Scientist: What surface does the binder cover on BamC, the outer membrane protein assembly factor from Immundisolibacter cernigliae?

Target: MVPEDFARAWRSVGKALEAAEMKVDDRDRSRGLYFVDYKHRKPRGRIARTLMFWGDDESTQKERFLVLLQSAGEQTNVLVFDEKEKLVTAPVAEDILRKIQQNLD

Starting binder, an 81-residue minibinder: DDDDEEEDERRQRAFFDASRRNVGSAAVRLLLRALREAARSSSSSSSSPSIPVLFISKDRGRRASLNYLNLDAFIRFIDAQ

Modelled complex:
Amino acid sequence: MVPEDFARAWRSVGKALEAAEMKVDDRDRSRGLYFVDYKHRKPRGRIARTLMFWGDDESTQKERFLVLLQSAGEQTNVLVFDEKEKLVTAPVAEDILRKIQQNLD
Amino acid sequence: DDDDEEEDERRQRAFFDASRRNVGSAAVRLLLRALREAARSSSSSSSSPSIPVLFISKDRGRRASLNYLNLDAFIRFIDAQ
């Protein structure tokens, strides 16, 4: 039996991920996990900046992330892991969470 | 607004309490393993990593709050059980 607040948060986060153009590759609701493919942009190094004169100044990198939802009663907590199940502390984790936040109903 | 800061503290407390209360769940076991691994990797570092967490609730005002977790504080809270 899943708390109503978690069930609502689960659906809202799933919608937010799709609205933010993150591809939901798989779902494991019993563990509270969304498996997400996310294209994000990284500035290229100094050599890539030189080539930017001839094209894009950023490269797009597609990585797989795990978005964990943890039920805490009326609150649901959301964290980001990489595909090796390690916490992501790089700016991309904040980016993902901000996009979820911006697309919640 | 001071009420927003108090709400953020309440949400962080709820995260800490729920994590300790549910240490046997698959979600919390994943979280704790990942946090302990991150702490071990940074033990010789001069700073603790900050972990972004989104807190979602249906409270009026702010439905979702992006917060940053102090890794060492969280692990100490869990281990103090």
């Amino acid at each position: 039996m899943v708390p109503e607040d978690f069930a609502r948060a689960w659906r809202s986060v799933g919608k937010a991920l799709e609205a933010a153009e993150m591809k939901v590759d798989d779902r494991d609701r019993s563990r509270g996990l969304y498996f997400v493919d996310y294209k994000h942009r990284k500035p290229r190094g100094r050599i890539a900046r030189t080539l930017m004169f001839w094209g894009d100044d950023e490269s797009t990198q597609k990585e797989r992330f795990l978005v964990l939802l943890q039920s805490a009663g009326e609150q649901t907590n959301v964290l980001v892991f990489d595909e090796k199940e390690k916490l992501v502390t790089a700016p991309v984790a904040e980016d993902i969470l901000r996009k979820i936040q911006q697309n919640l109903d | 607004d001071d009420d927003d800061e108090e709400e953020d503290e309440r949400r962080q407390r709820a995260f800490f309490d729920a994590s300790r209360r549910n240490v046997g769940s698959a979600a919390v076991r994943l979280l704790l393993r990942a946090l302990r691994e991150a702490a071990r990797s940074s033990s010789s570092s001069s700073s603790s990593p900050s972990i972004p967490v989104l807190f979602i609730s249906k409270d009026r005002g702010r439905r979702a709050s992006l917060n940053y977790l102090n890794l060492d504080a969280f692990i100490r809270f869990i281990d103090a059980q």

Colleague: Two binder helices lie across the target's sheet, around Q70, L79 and F81. The binder's first strand pairs with target T76 and V78, beside the target helix bearing L97. Every structure and outcome here is computed, not measured.

Scientist: Call the best design so far the incumbent. Binder L31, in the second helix, grazes target L68, Q70, L79 and F81. Which way would L31K move predicted binding?

Colleague: Sharply downward. Lysine packs against L68 and F81, but probably pays for bringing charge into a greasy patch.

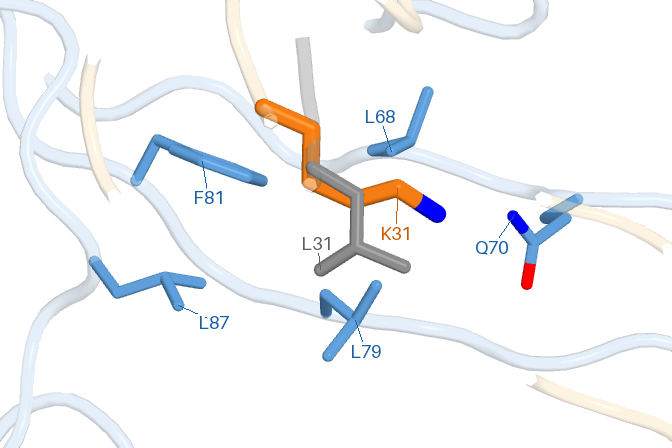
L31K near target L68, L79 and F81, with the old side chain gray, the new one orange and target residues blue. Throughout, dashed lines are the polar contacts of just the one model drawn; the text counts only contacts that most of the models share.

Scientist: In the first helix, binder R11 hydrogen-bonds to target Q75, and F15 rests on target Q70, N77 and L79. Y68, in the second strand, bonds to target E94. Are R11A, F15M and Y68T likely to reinforce the interaction?

Colleague: No, likely to undermine it. None of the replacements keeps a steady contact, and they cannot be blamed separately.

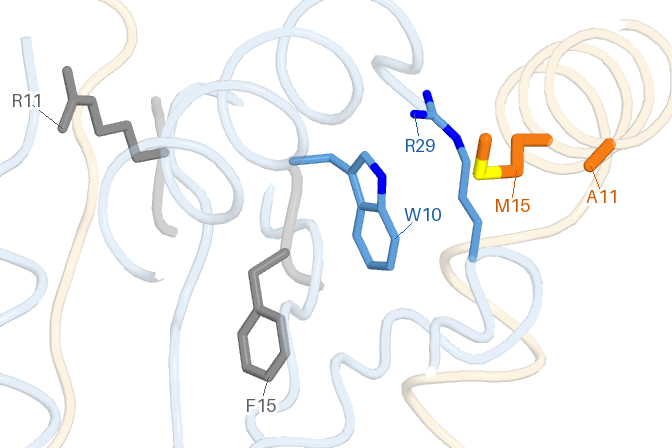
F15M and R11A with target W10 and R29, the old binder overlaid on the new pose.

Scientist: Binder A14 brushes target A72 and Q75, A34 meets target F81 and L87, and L66 lies on target E94, L97 and R98. Is the A14Q, A34G, L66F design a predicted improvement?

Colleague: No, it is about level. Glutamine reaches Q75, glycine loses most of its packing, and phenylalanine keeps leucine's partners. Small effects may cancel.

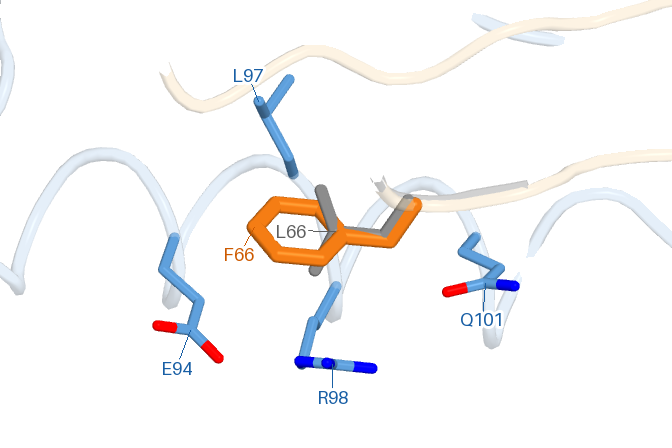
L66F beside target E94, L97 and R98.

Scientist: Binder L30 packs against target L33, F81 and E85. Where would L30R send predicted binding?

Colleague: Downward. Arginine forms a salt bridge with E85 but gives up the hydrophobic packing and approaches the target's positive R31, which apparently outweighs the gain.

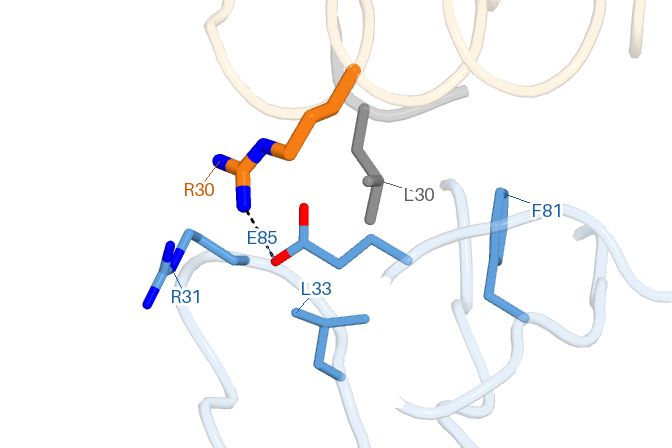
L30R among target R31, L33, F81 and E85.

Scientist: Binder R11 holds target Q75, R33 forms a salt bridge with target E85, and first-strand L54 nestles among target V78, L97, I100 and Q101. Should R11Y, R33H and L54Y reinforce the interaction?

Colleague: No, it is predicted to weaken greatly. Both tyrosines keep their backbone bonds, but Y11 stops packing on Q75, Y54 loses I100, and histidine loses the salt bridge. Any of these could contribute.

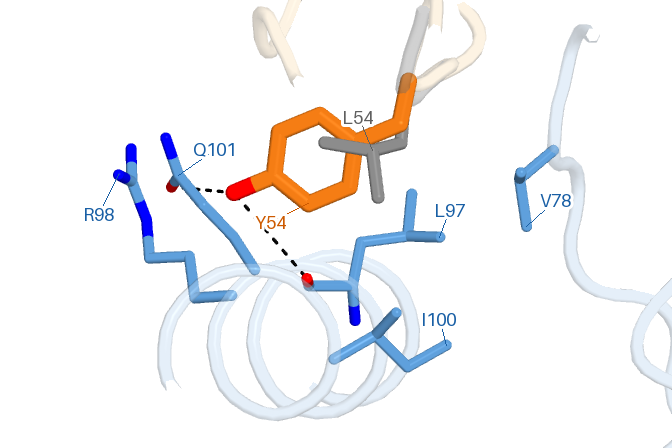
L54Y beside target V78, L97 and I100.

Scientist: Binder R63, in a loop, hydrogen-bonds to target S12 and D105. Does R63H improve predicted binding?

Colleague: No, it is neither better nor worse. Both bonds vanish, while binder R62 settles against D105. Such loop bonds may be worth little when water can replace them.

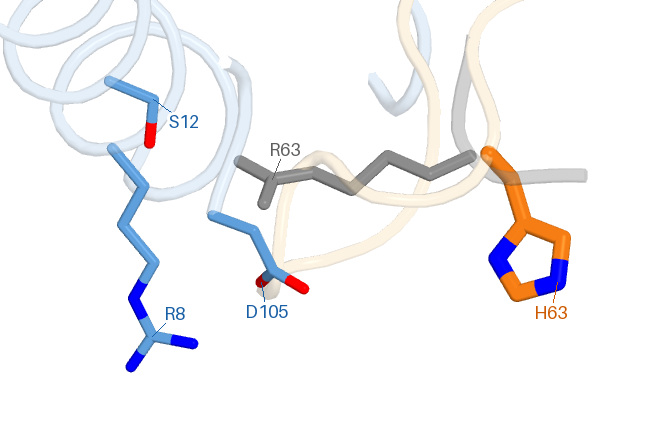
R63H near target R8, S12 and D105.

Scientist: Binder P52, early in the first strand, touches target A93, E94 and L97. In what direction would P52T move predicted binding?

Colleague: Upward, so this becomes the incumbent. Threonine keeps E94 and L97, and binder A38 replaces A34 against target L87. The contacts offer no clear explanation, but threonine generally suits a strand better than proline.

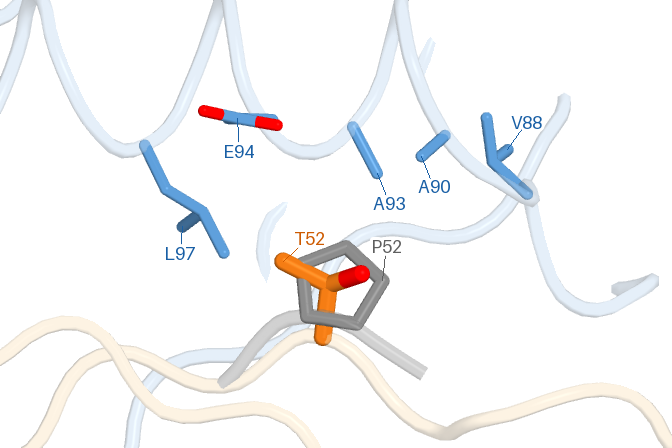
P52T beside target A93, E94 and L97.

Scientist: Binder R11 holds target Q75, V28 skims target Q70, and A34 sits on target F81. Are R11Y, V28R and A34Y likely to strengthen the interaction?

Colleague: No, likely to undermine it badly. Y34 adds target E85, but Y11 has no steady partner and R28 still only skims Q70. The binder shifts and F15 loses target N77 and L79, perhaps because the new side chains do not fit the old pose.

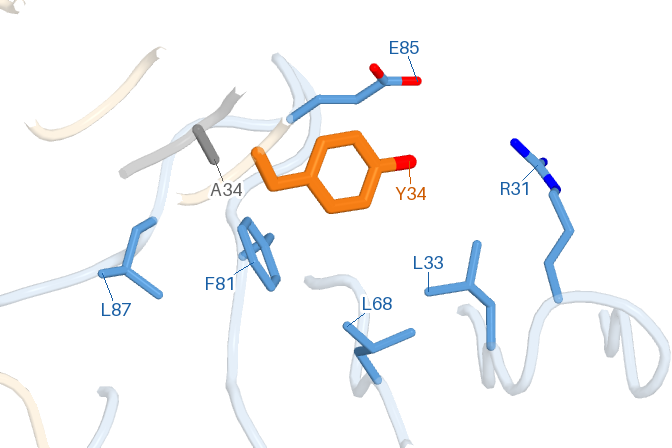
A34Y near target F81, E85 and L87.

Scientist: Binder K58, just past the first strand, only brushes target R8 and E74. Is K58A a predicted improvement?

Colleague: No, a large regression. Yet alanine packs against target D5 and E74 and gains a backbone bond to E74, so its contacts do not explain the drop.

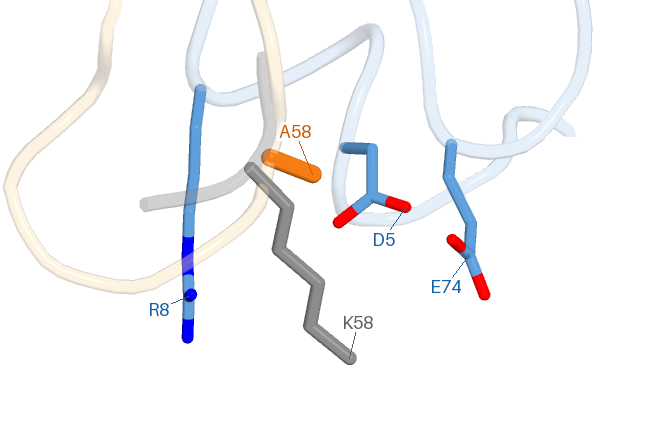
K58A near target D5, R8 and E74.

Scientist: In the incumbent, binder L31 packs against target L79 and F81. How would L31I move predicted binding?

Colleague: Downward. Isoleucine meets target L68 and Q70 instead. Alongside the lysine result, this suggests that shape matters here as well as hydrophobicity.

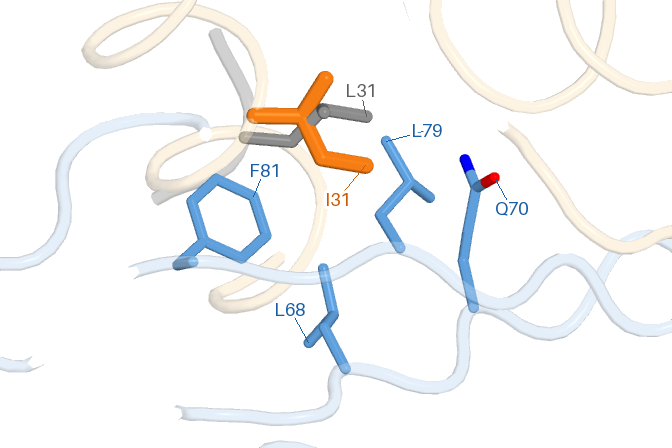
L31I among target L68, Q70, L79 and F81.

Scientist: Binder A27 grazes target R31 and L68, V53 rests on target L79, and I56 pairs with target T76 while touching V78 and L104. Would A27Q, V53M and I56Q likely reinforce the interaction?

Colleague: No, likely undermine it severely, and no reliable pose emerges. Losing two branched, strand-favoring residues could loosen the pairing, though no mutation is isolated.

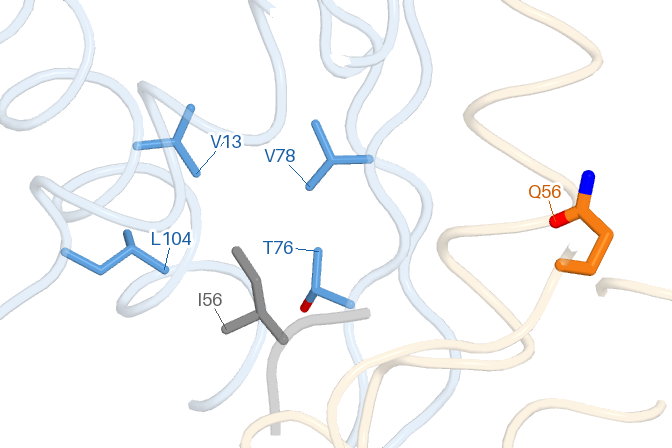
I56Q with target T76, V78 and L104, the variant overlaid on the earlier pose.

Scientist: Binder V28 skims target Q70, F55 covers target Q75 and N77, and K58 brushes target R8 and E74. Does the V28M, F55L, K58I design improve predicted binding?

Colleague: No, it is a steep regression. Methionine packs against Q70 and leucine against N77 and target L79, but the strand slips: I58 now pairs with target T76, and I56 with target V78. Isoleucine may draw the strand out of register by taking I56's hydrophobic berth.

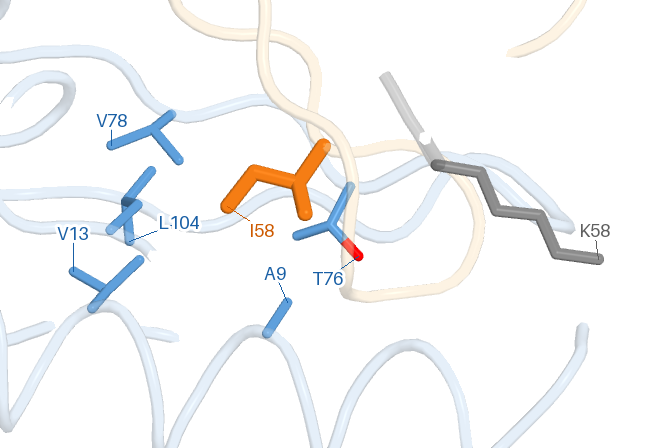
K58I with target A9, T76, V78 and L104, the old binder overlaid on the new pose.

Scientist: Binder F15 spans target Q70, N77 and L79. Which way would F15M alone move predicted binding?

Colleague: Downward. Methionine finds no steady contact, the pose shifts, and binder R11 and A18 lose target Q75 and A72. The flat ring probably seats the whole first helix.

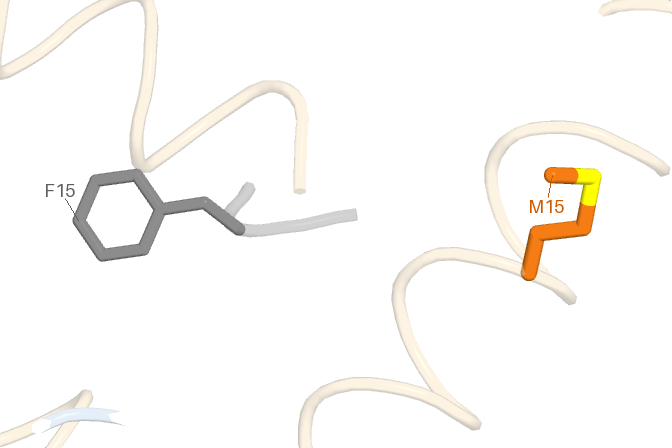
F15M, the old binder overlaid on the new pose, with no target residue near enough to draw.

Scientist: Binder F15 and V53 share target L79, and F55 covers target Q75 and N77. Should F15M, V53S and F55D together reinforce the interaction?

Colleague: No, predicted binding falls far, and the binder cannot be placed with confidence. Polar replacements in the strand plausibly dismantle a hydrophobic cluster already weakened by F15M.

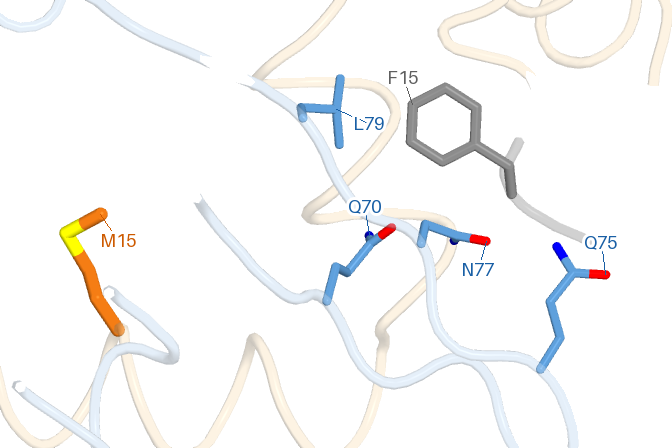
F15M with target Q70, N77 and L79, the variant overlaid on the earlier pose.

Scientist: Binder L66 now lies against target E94 and L97. Is L66V a predicted improvement?

Colleague: No, binding is about unchanged. Valine touches L97 and target R98, to which binder Y68 adds a hydrogen bond. This site seems to accept several hydrophobic shapes.

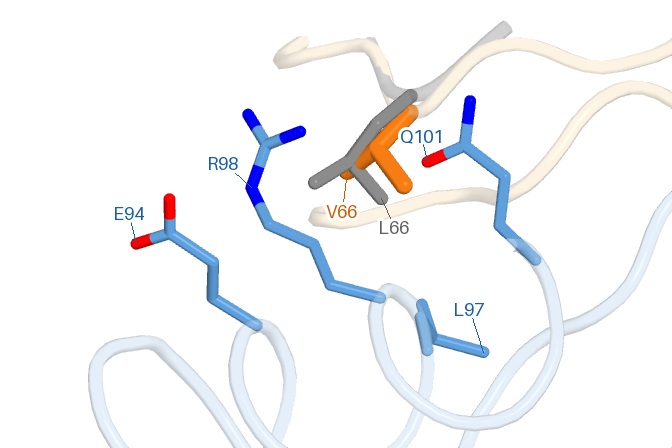
L66V beside target E94, L97 and R98.

Scientist: Binder F15 spans target Q70, N77 and L79, A26 meets target R31, and L30 touches target L33 and E85. Where would F15M, A26R and L30I take predicted binding?

Colleague: Far downward. The pose shifts and all three lose steady contact. The drop exceeds that of F15M alone, possibly because arginine repels R31 or isoleucine fits poorly.

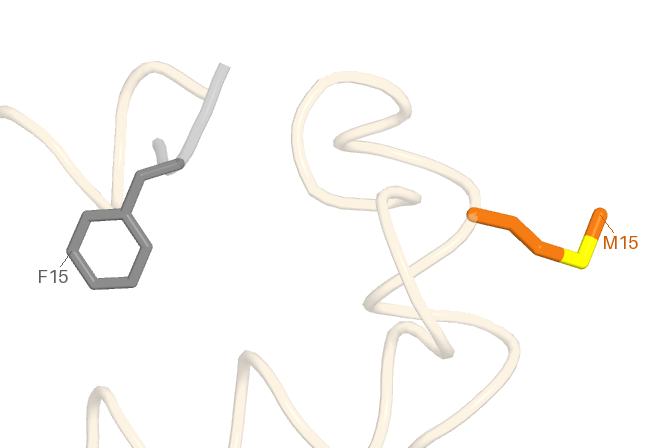
F15M, the old binder overlaid on the new pose, with no target residue within drawing range.

Scientist: Binder A14 brushes target A72 and Q75, A34 sits on target F81, and S57, in the first strand, grazes target E74. Are A14R, A34V and S57P likely to reinforce the interaction?

Colleague: Yes, likely reinforced, and all three enter the incumbent. Arginine reaches E74 and hydrogen-bonds to Q75. Valine covers target F81, E85, K86 and L87, perhaps filling space alanine leaves empty. Proline makes little contact but may stiffen the strand's end. Their shares are unknown.

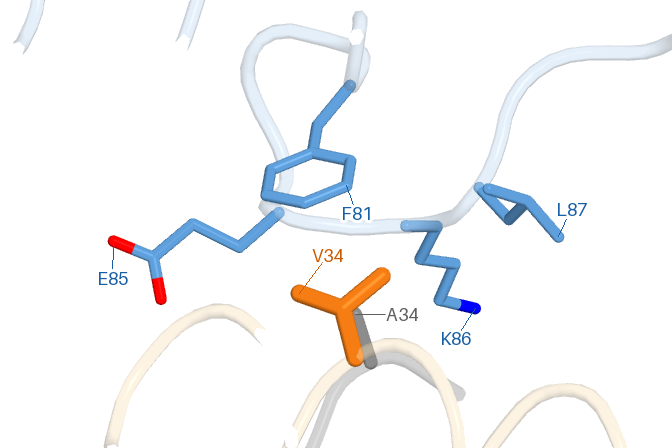
A34V against target F81, E85, K86 and L87.

Scientist: Binder A27 lightly touches target R31, L68 and L69. Does A27E improve predicted binding?

Colleague: No, it is a major regression. Glutamate forms no salt bridge with R31, and binder L30 loses target L33. A larger, charged group may be hard to accommodate beside the leucines.

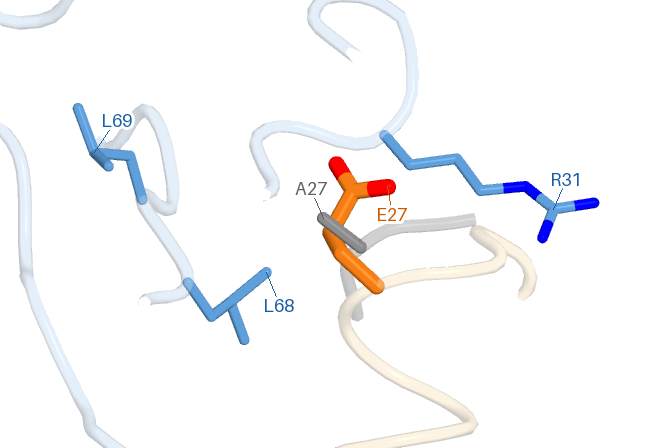
A27E near target R31, L68 and L69.

Scientist: Binder D1 has no steady contact. K58 now forms a salt bridge with target D5 and backbone bonds with target R8 and E74, while L66 touches target E94 and L97. In what direction would D1S, K58A and L66V move predicted binding?

Colleague: Upward, giving a new incumbent. Serine has no steady contact either. Alanine loses the salt bridge but keeps both backbone bonds, and V66 and Y68 engage target R98. On the earlier incumbent K58A hurts and L66V is neutral, so context may matter, perhaps the neighboring proline. No single mutation can take the credit.

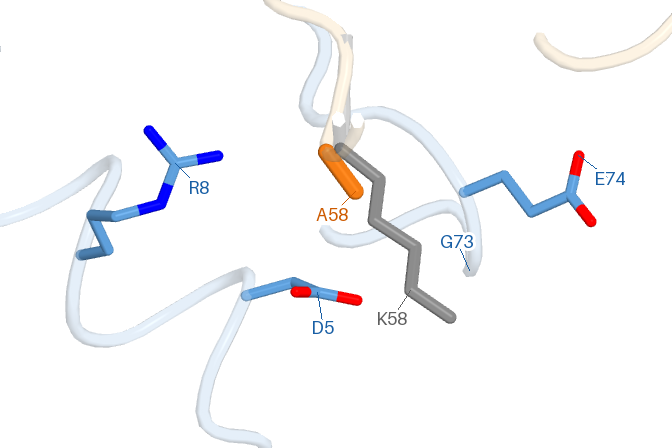
K58A beside target D5, R8 and E74.

Scientist: Which design is best overall?

Colleague: That one, carrying D1S, A14R, A34V, P52T, S57P, K58A and L66V. It is predicted to bind far better than the start, with a confidently modelled interface.

Final binder: SDDDEEEDERRQRRFFDASRRNVGSAAVRLLLRVLREAARSSSSSSSSPSITVLFIPADRGRRASVNYLNLDAFIRFIDAQ

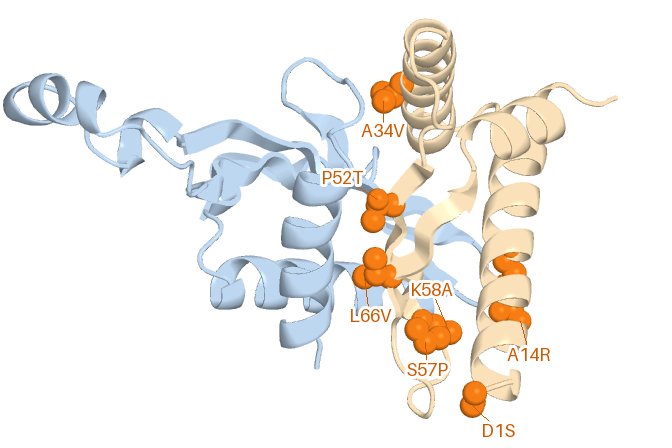
The final complex, target pale blue and binder pale orange, with side chains that differ from the start as orange spheres.

Scientist: So what does this target want from a binder?

Colleague: The predictions favor a strand paired with target T76 and V78, with hydrophobic side chains at binder positions 53 to 56 and threonine over proline at 52. On the target's sheet, they favor phenylalanine at binder 15, leucines at 30 and 31, and a small residue at 27. Arginine at 14 near target E74 and valine at 34 on target F81 are supported only as part of a group. Binder 63 and 66 look tolerant, while 58 seems to depend on context.

They disfavor charge at binder 27, 30 and 31, even when it brings a salt bridge, and, on evidence from combined mutations, polar replacements at 53, 55 and 56 or changes that push the strand out of register.